Fitting a minibinder to a LytTR family regulator

A protein surface crowded with arginines poses an awkward chemical problem. Their charges invite acidic partners, but water competes for every salt bridge and hydrogen bond, so a binder must combine well-placed polar groups with close packing. The target here, a LytTR family transcriptional regulator from Ruminococcus gnavus, presented such a surface, interspersed with glutamates, tyrosines and polar loops. All structures and outcomes below were computed, and remain plausible predictions untested by experiment.

Target sequence: MVRIDIKVDSTKKDTEIIIVTPNKDKDIIELRDMIEKYSKKLRKLTGYKGGAAFLIDIDDILRIYACRQKVYVQTDYDEYSIRYRLYELEGLLYDMNFVRISNSEIISVNKISKIDLSITGKVSIILSKGVTTYVSRRYIPAIKRKLKI

Starting binder, 81 residues: NDEYFDRLDRYVDALEALLLRKRASDDPAERQRLRQQAQQVLDQAQQVVQEMLRADPGAAEDIDLRDNRLFLRMVQQDINQ

In silico complex, binder last:
Amino acid sequence: MVRIDIKVDSTKKDTEIIIVTPNKDKDIIELRDMIEKYSKKLRKLTGYKGGAAFLIDIDDILRIYACRQKVYVQTDYDEYSIRYRLYELEGLLYDMNFVRISNSEIISVNKISKIDLSITGKVSIILSKGVTTYVSRRYIPAIKRKLKI
Amino acid sequence: NDEYFDRLDRYVDALEALLLRKRASDDPAERQRLRQQAQQVLDQAQQVVQEMLRADPGAAEDIDLRDNRLFLRMVQQDINQ
């Protein structure tokens, strides 16, 4: 059994996590590695618009998609090009409530307003701001698992 | 045809794996080997696309095939870098 407590110490500038265990075994090492991975989550992406670089907050992202041989990040407010490819971002965004819906598009689950499960077996998604996109056949099972539908 | 899409899916997976390895490598010889391997897989994937279009010209409007074709065009850019 693992006991977890939170102690506030105002003299600290950063949060510390200390694992006190009778033995440093494989399960404890795995737990440390999971916590360390969580603390390194991607929080901002660098995007480009009009020759300038911008730091894009992950929480503002509506979708990331390929178009005209470039990858774009669309936010609620703007659109930027980025240097990442979708297959790189899929791993980086895995734990951040994003889901890949095609070879050319990743969306934020938090920004979904409607899912249309058509009679033809096609799945379409309406995001915030009325943005409509479609789930490719190969990604439908992953979407259904992610959304529990 | 599900068989064509299954073949394309396998090529897409292989291409992504090769390109991720290439992007992570600092060894020029390894990068060149990965580039050559990726080009061979890309050529085979494009051949599947052409087979699909010859068998069914209407497939050009299929959203899944269009998605694959866009991906393959972007892969060519990544190989050339």

The binder met the target through two helices. On helix 1, Asp9 and Asp13 paired with the target's Arg138, Glu16 with its Arg100 and Arg23 with its Glu88, while Leu19 and Leu20 rested on its Tyr87. Helix 4 ran from the target's Arg137 past the Asn103 loop to Gln69 and Arg85. Each step made several swaps in the parent, the best binder so far.

Step 1 put proline in place of Ile63, tryptophan in place of Phe71 and glutamine in place of Met74, and was far inferior by the score. Pro63 and Trp71 kept their predecessors' contacts with the target's Tyr134 and Asn103. Methionine had packed against the target's Ala66, Gln69, Lys70 and Arg85, whereas glutamine only grazed them. That looser fit may have contributed, though no swap was tested alone.

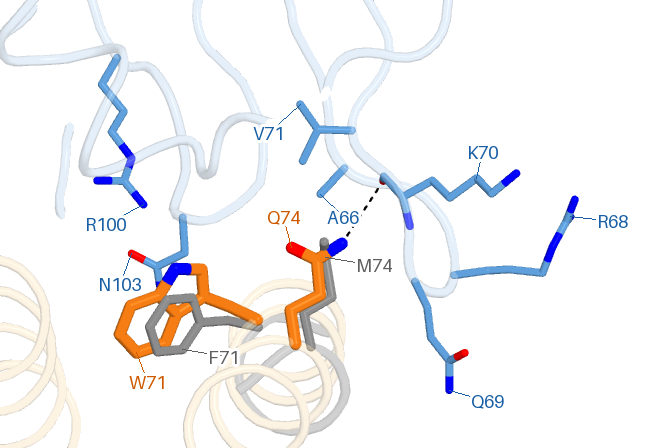
Gln74 and Trp71 near the target's Ala66, Gln69 and Asn103, with old side chains gray, new ones orange and target residues blue. Throughout, dashed lines are the polar contacts of just the one model drawn; the text counts only contacts that most of the models share.

Step 2, with glycine in place of Asp9, proline in place of Ile63 and serine in place of Gln77, underperformed in silico. Ser77 still touched the target's Gln69, and Pro63 added a backbone hydrogen bond to its Tyr134. Glycine gave up the salt bridge to the target's Arg138, and new bridges to its Arg137 evidently did not make up for the changes.

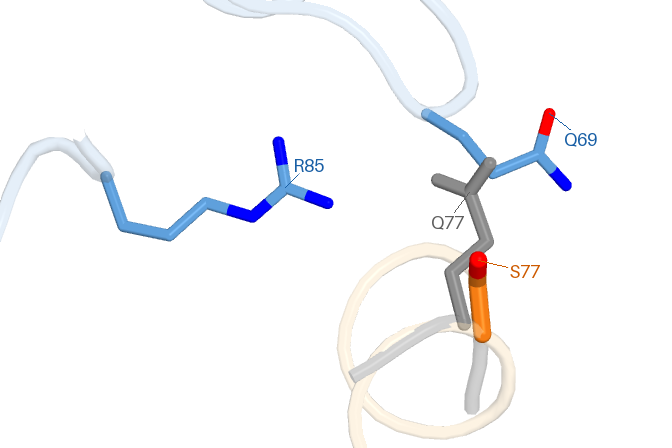
Serine in place of Gln77, beside the target's Gln69 and Arg85.

Step 3 introduced proline in place of Asp9, arginine in place of Ile63 and threonine in place of Leu70, giving a much poorer predicted binder. No reliable complex emerged, so explanations rest on the old contacts. Proline removed a partner for the target's Arg138 and may have distorted helix 1, while threonine brought a polar group to where leucine had met its Ala66.

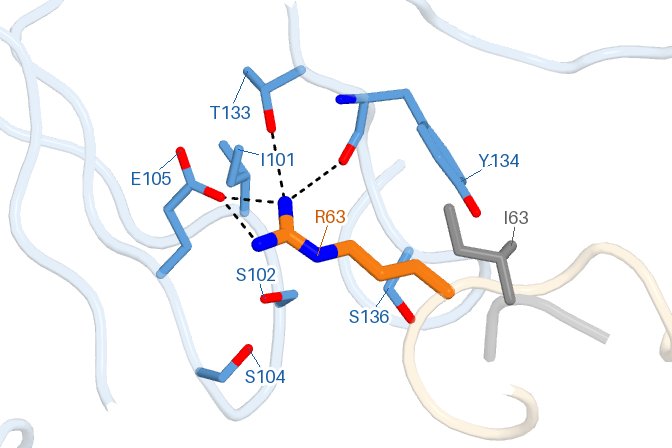
Arginine in place of Ile63, near the target's Ser104, Tyr134 and Ser136.

In step 4, tryptophan in place of Asp13, isoleucine in place of Glu16 and glutamine in place of Met74 were predicted to impair binding severely. The binder's placement became uncertain. Stripping the carboxylates that had served the target's Arg138 and Arg100 together was a plausible cause.

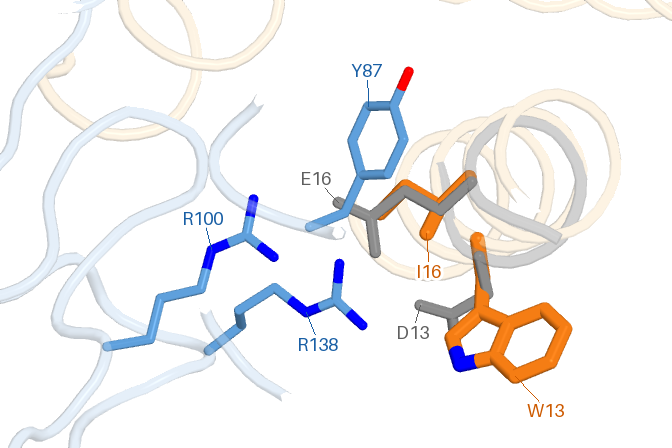
Trp13 and Ile16, overlaid on the parent's pose, with the target's Tyr87, Arg100 and Arg138.

Step 5 used alanine in place of Asp13, valine in place of Phe71 and tyrosine in place of Met74, and was inferior by the score. Valine touched the target's Asn103 and Ser104, but alanine could not bridge to its Arg138, and tyrosine missed its Lys70, which the more flexible methionine had reached.

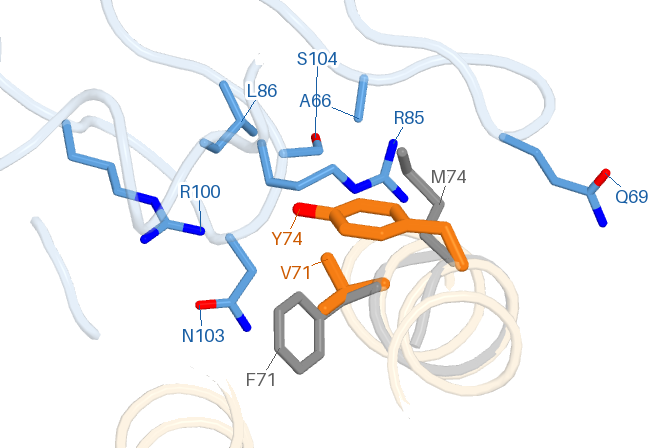
Tyr74 and Val71 among the target's Ala66, Gln69, Arg85, Asn103 and Ser104.

Step 6 placed lysine in place of Arg10 and tyrosines in place of Glu16 and Phe71, and underperformed badly in silico. Position 10 stayed off the interface, and Tyr71 still met the target's Asn103. Tyr16 hydrogen-bonded to the target's Glu90, but the bridge to its Arg100 vanished and positions 16, 19 and 20 all stopped packing on its Tyr87. The bulky ring may have pushed this stretch of helix away.

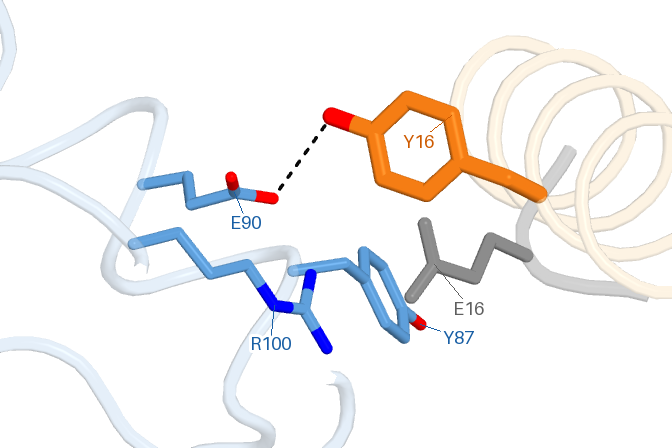
Tyrosine in place of Glu16, with the target's Tyr87, Glu90 and Arg100.

With tyrosine in place of Phe5, tryptophan in place of Glu16 and tyrosine in place of Asp64, step 7 was far inferior by the score. It yielded no trustworthy arrangement. Asp64 had hydrogen-bonded to the backbone of the target's Arg137, a role poorly suited to a large ring, and position 16 had again become aromatic.

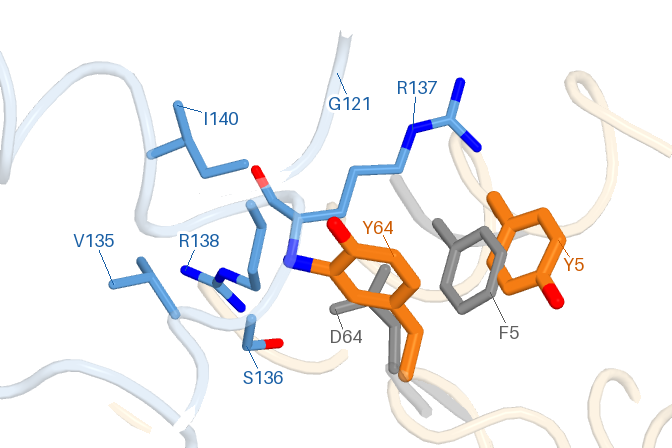
Tyr64 and Tyr5 near the target's Ser136, Arg137 and Arg138.

Step 8 tried glycine in place of Asp64, aspartate in place of Asn68 and valine in place of Leu70, and was predicted to impair binding greatly. The complex could not be modelled with confidence. Glycine removed the side chain lying against the target's Ser136 and Arg137, and aspartate lacked the amide with which Asn68 may have bonded to its Asn103.

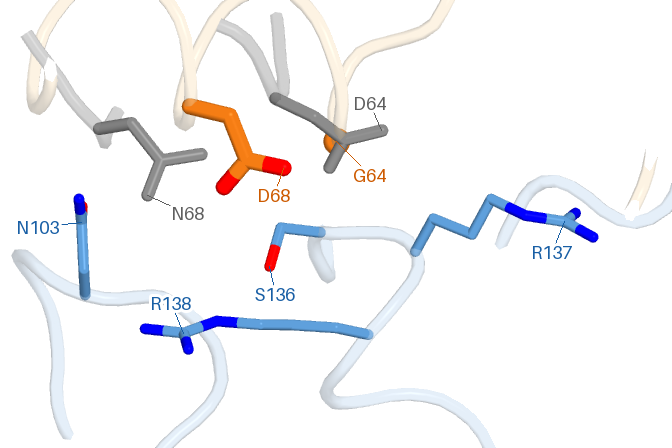
Gly64 and Asp68 with the target's Asn103, Ser136 and Arg137.

Step 9 combined glutamine in place of Glu16, arginine in place of Leu19 and aspartate in place of Leu20 into a far poorer predicted binder. Its position on the target was unresolved. Both leucines had covered the target's Tyr87, and charged replacements probably suited that ring badly, with Asp20 also liable to repel its Glu88.

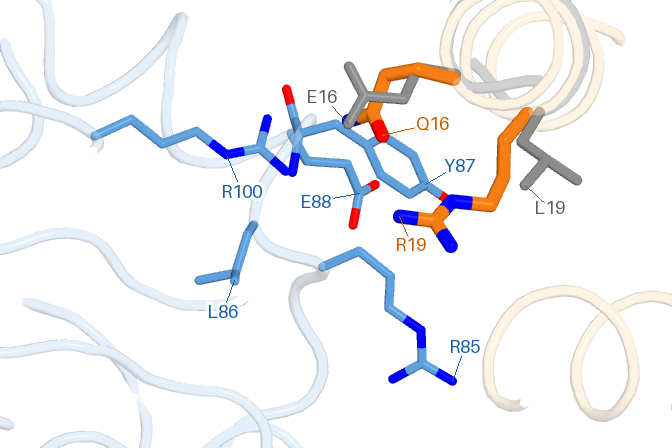
Gln16 and Arg19, superimposed on the parent's pose, near the target's Tyr87, Glu88 and Arg100.

In step 10, aspartate in place of Glu16, glutamate in place of Asp67 and isoleucine in place of Met74 underperformed heavily in silico. No dependable pose was found, although every charge was preserved. Asp67 had hydrogen-bonded to the backbone of the target's Asn103 and Ser104, and such bonds demand precise geometry that an extra methylene could have spoiled.

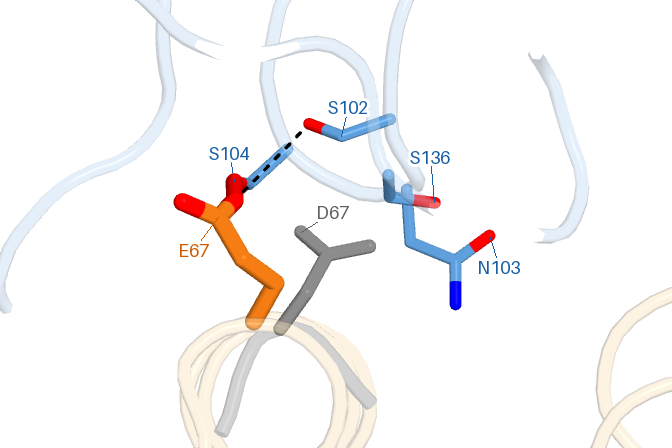
Glutamate in place of Asp67, beside the target's Ser102, Asn103 and Ser104.

Step 11 set leucine in place of Glu16, methionine in place of Leu20 and leucine in place of Phe71, and was a poorer predicted binder. The new residues kept contact with the target's Tyr87 and Asn103. However, Leu16 could not bridge to its Arg100 and Met20 lost touch with its Glu88, so these hydrophobic swaps added no packing to offset the losses.

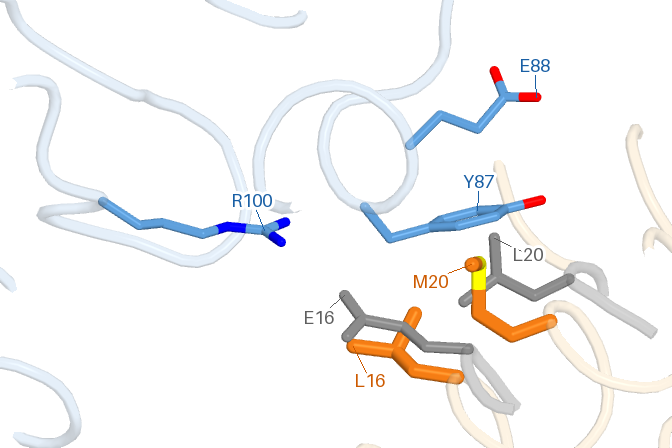
Leu16 and Met20 with the target's Tyr87, Glu88 and Arg100.

Step 12, with threonine in place of Leu15, tryptophan in place of Phe71 and glutamine in place of Met74, outperformed the parent in silico. Thr15 made no lasting target contact, and Trp71 lay against the target's Asn103 as phenylalanine had. Gln74 packed on the target's Ala66 and Gln69 and hydrogen-bonded to its Arg85, suggesting that an amide suited this polar patch. The same swaps at 71 and 74 had appeared in step 1, with Pro63 and without Thr15, so their value apparently depended on context. This design became the parent.

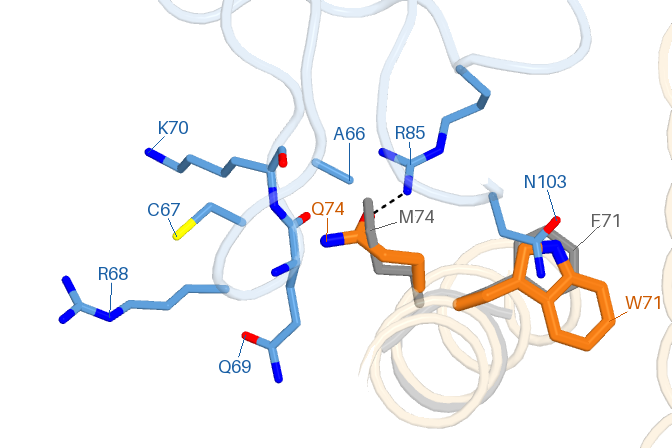
Gln74 and Trp71 with the target's Ala66, Gln69, Arg85 and Asn103.

Step 13 brought proline in place of Ile63, valine in place of Leu70 and tyrosine in place of Leu72, and was predicted to improve binding. Pro63 left the target's Tyr134, and position 72 remained out of contact. Leu70 had only skimmed the target in this parent, but the compact valine packed on its Ala66 and Ser104. Asp67 gained a hydrogen bond to the target's Ser102, and Gln74 one to the backbone of its Lys70, so helix 4 may have seated more snugly. All three swaps passed into the new parent, and proline at 63 was clearly tolerable here.

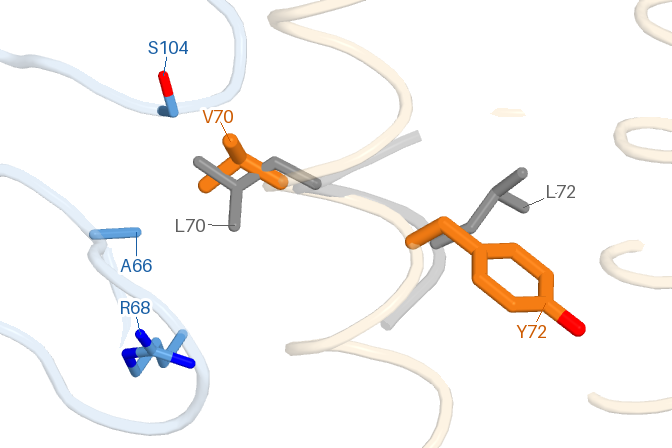
Val70 and Tyr72, shown with the target's Ala66, Arg68 and Ser104.

Step 14 tested arginine in place of Glu16, phenylalanine in place of Leu19 and glutamate in place of Pro63, and was far inferior by the score. No convincing complex formed. Reversing the charge at 16 may have caused repulsion from the target's Arg100, while phenylalanine may have crowded its Tyr87.

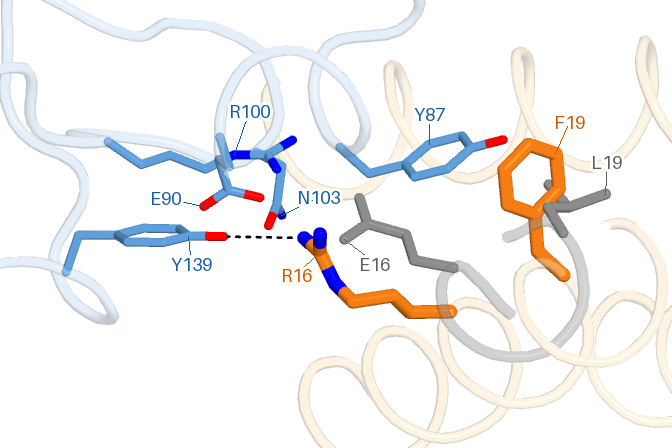
Arg16 and Phe19 near the target's Tyr87, Glu90 and Arg100.

In step 15, arginine in place of Asp9, methionine in place of Leu20 and leucine in place of Asp67 were predicted to impair binding sharply. Met20 kept leucine's contacts. Arg9 reached the backbone of the target's Arg138, but neither it nor Asp13 formed a salt bridge there. Leu67 managed only a backbone bond to the target's Ser104, surrendering the aspartate's network with that loop, probably a costly loss.

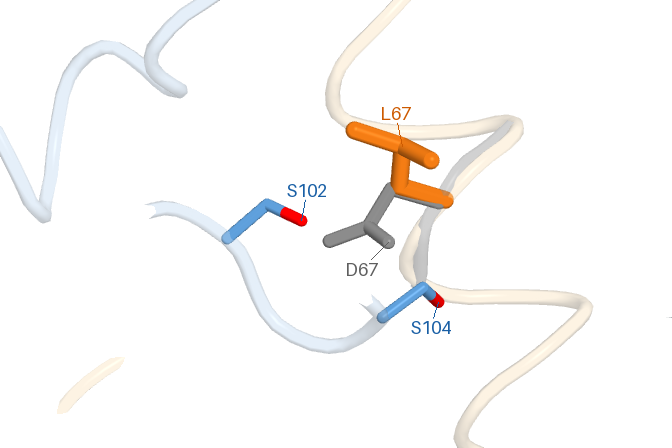
Leucine in place of Asp67 by the target's Ser102 and Ser104, with the parent overlaid on the new pose.

Step 16, with glycine in place of Asp9, proline in place of Arg10 and phenylalanine in place of Trp71, was a much poorer predicted binder. Phe71 still met the target's Asn103, while Gly9 traded the salt bridge with its Arg138 for a backbone bond. Pro10 made no steady contact, but adjacent glycine and proline may have destabilized helix 1.

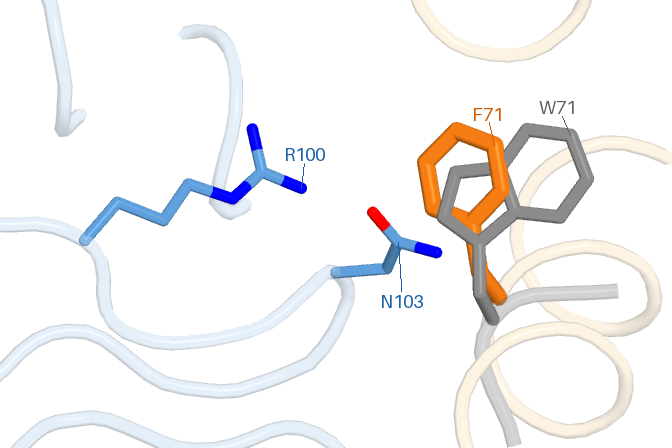
Phenylalanine in place of Trp71, near the target's Arg100 and Asn103.

Step 17 put glycine in place of Asp9, asparagine in place of Glu16 and leucine in place of Pro63, and was about level by the score, so the parent stayed. Salt bridges from positions 9 and 16 to the target's Arg138 and Arg100 disappeared. Asn16 still packed on the target's Tyr87 and escaped the like charge of its Glu90, and Leu63 regained its Tyr134. These changes may have balanced, and neither bridge proved indispensable.

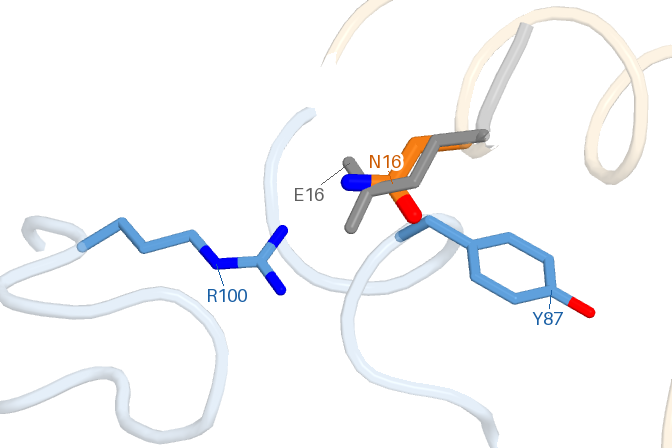
Asparagine in place of Glu16, with the target's Tyr87 and Arg100.

The best design came from step 13. It carried Thr15, Pro63, Val70, Trp71, Gln74 and Tyr72, had a confidently modelled interface, and was far superior to the start by the score.

Final binder: NDEYFDRLDRYVDATEALLLRKRASDDPAERQRLRQQAQQVLDQAQQVVQEMLRADPGAAEDPDLRDNRVWYRQVQQDINQ

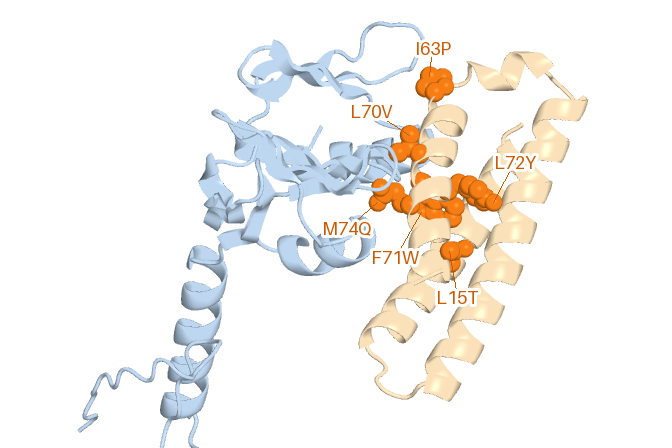
The final complex, with the target pale blue, the binder pale orange and side chains that differ from the start as orange spheres.

For this target, the predictions favored short acids on helix 4, with Asp67 bonded into the target's Ser102 to Ser104 loop and Asp64 against its Arg137. They favored compact Val70 by the target's Ala66, Trp71 on its Asn103, and Gln74 among its Gln69, Lys70 and Arg85, with Gln77 and Asp78 also engaging that arginine. On helix 1 they favored Leu19 and Leu20 over the target's Tyr87, Arg23 beside its Glu88, and acids at 9, 13 and 16 facing its Arg138 and Arg100, although 9 and 16 allowed some latitude. Because swaps always came in groups, these preferences remain inferences, as do the things to avoid: aromatics or arginine at 16, charges at 19 and 20, proline within helix 1, and replacements for Asp64 or Asp67.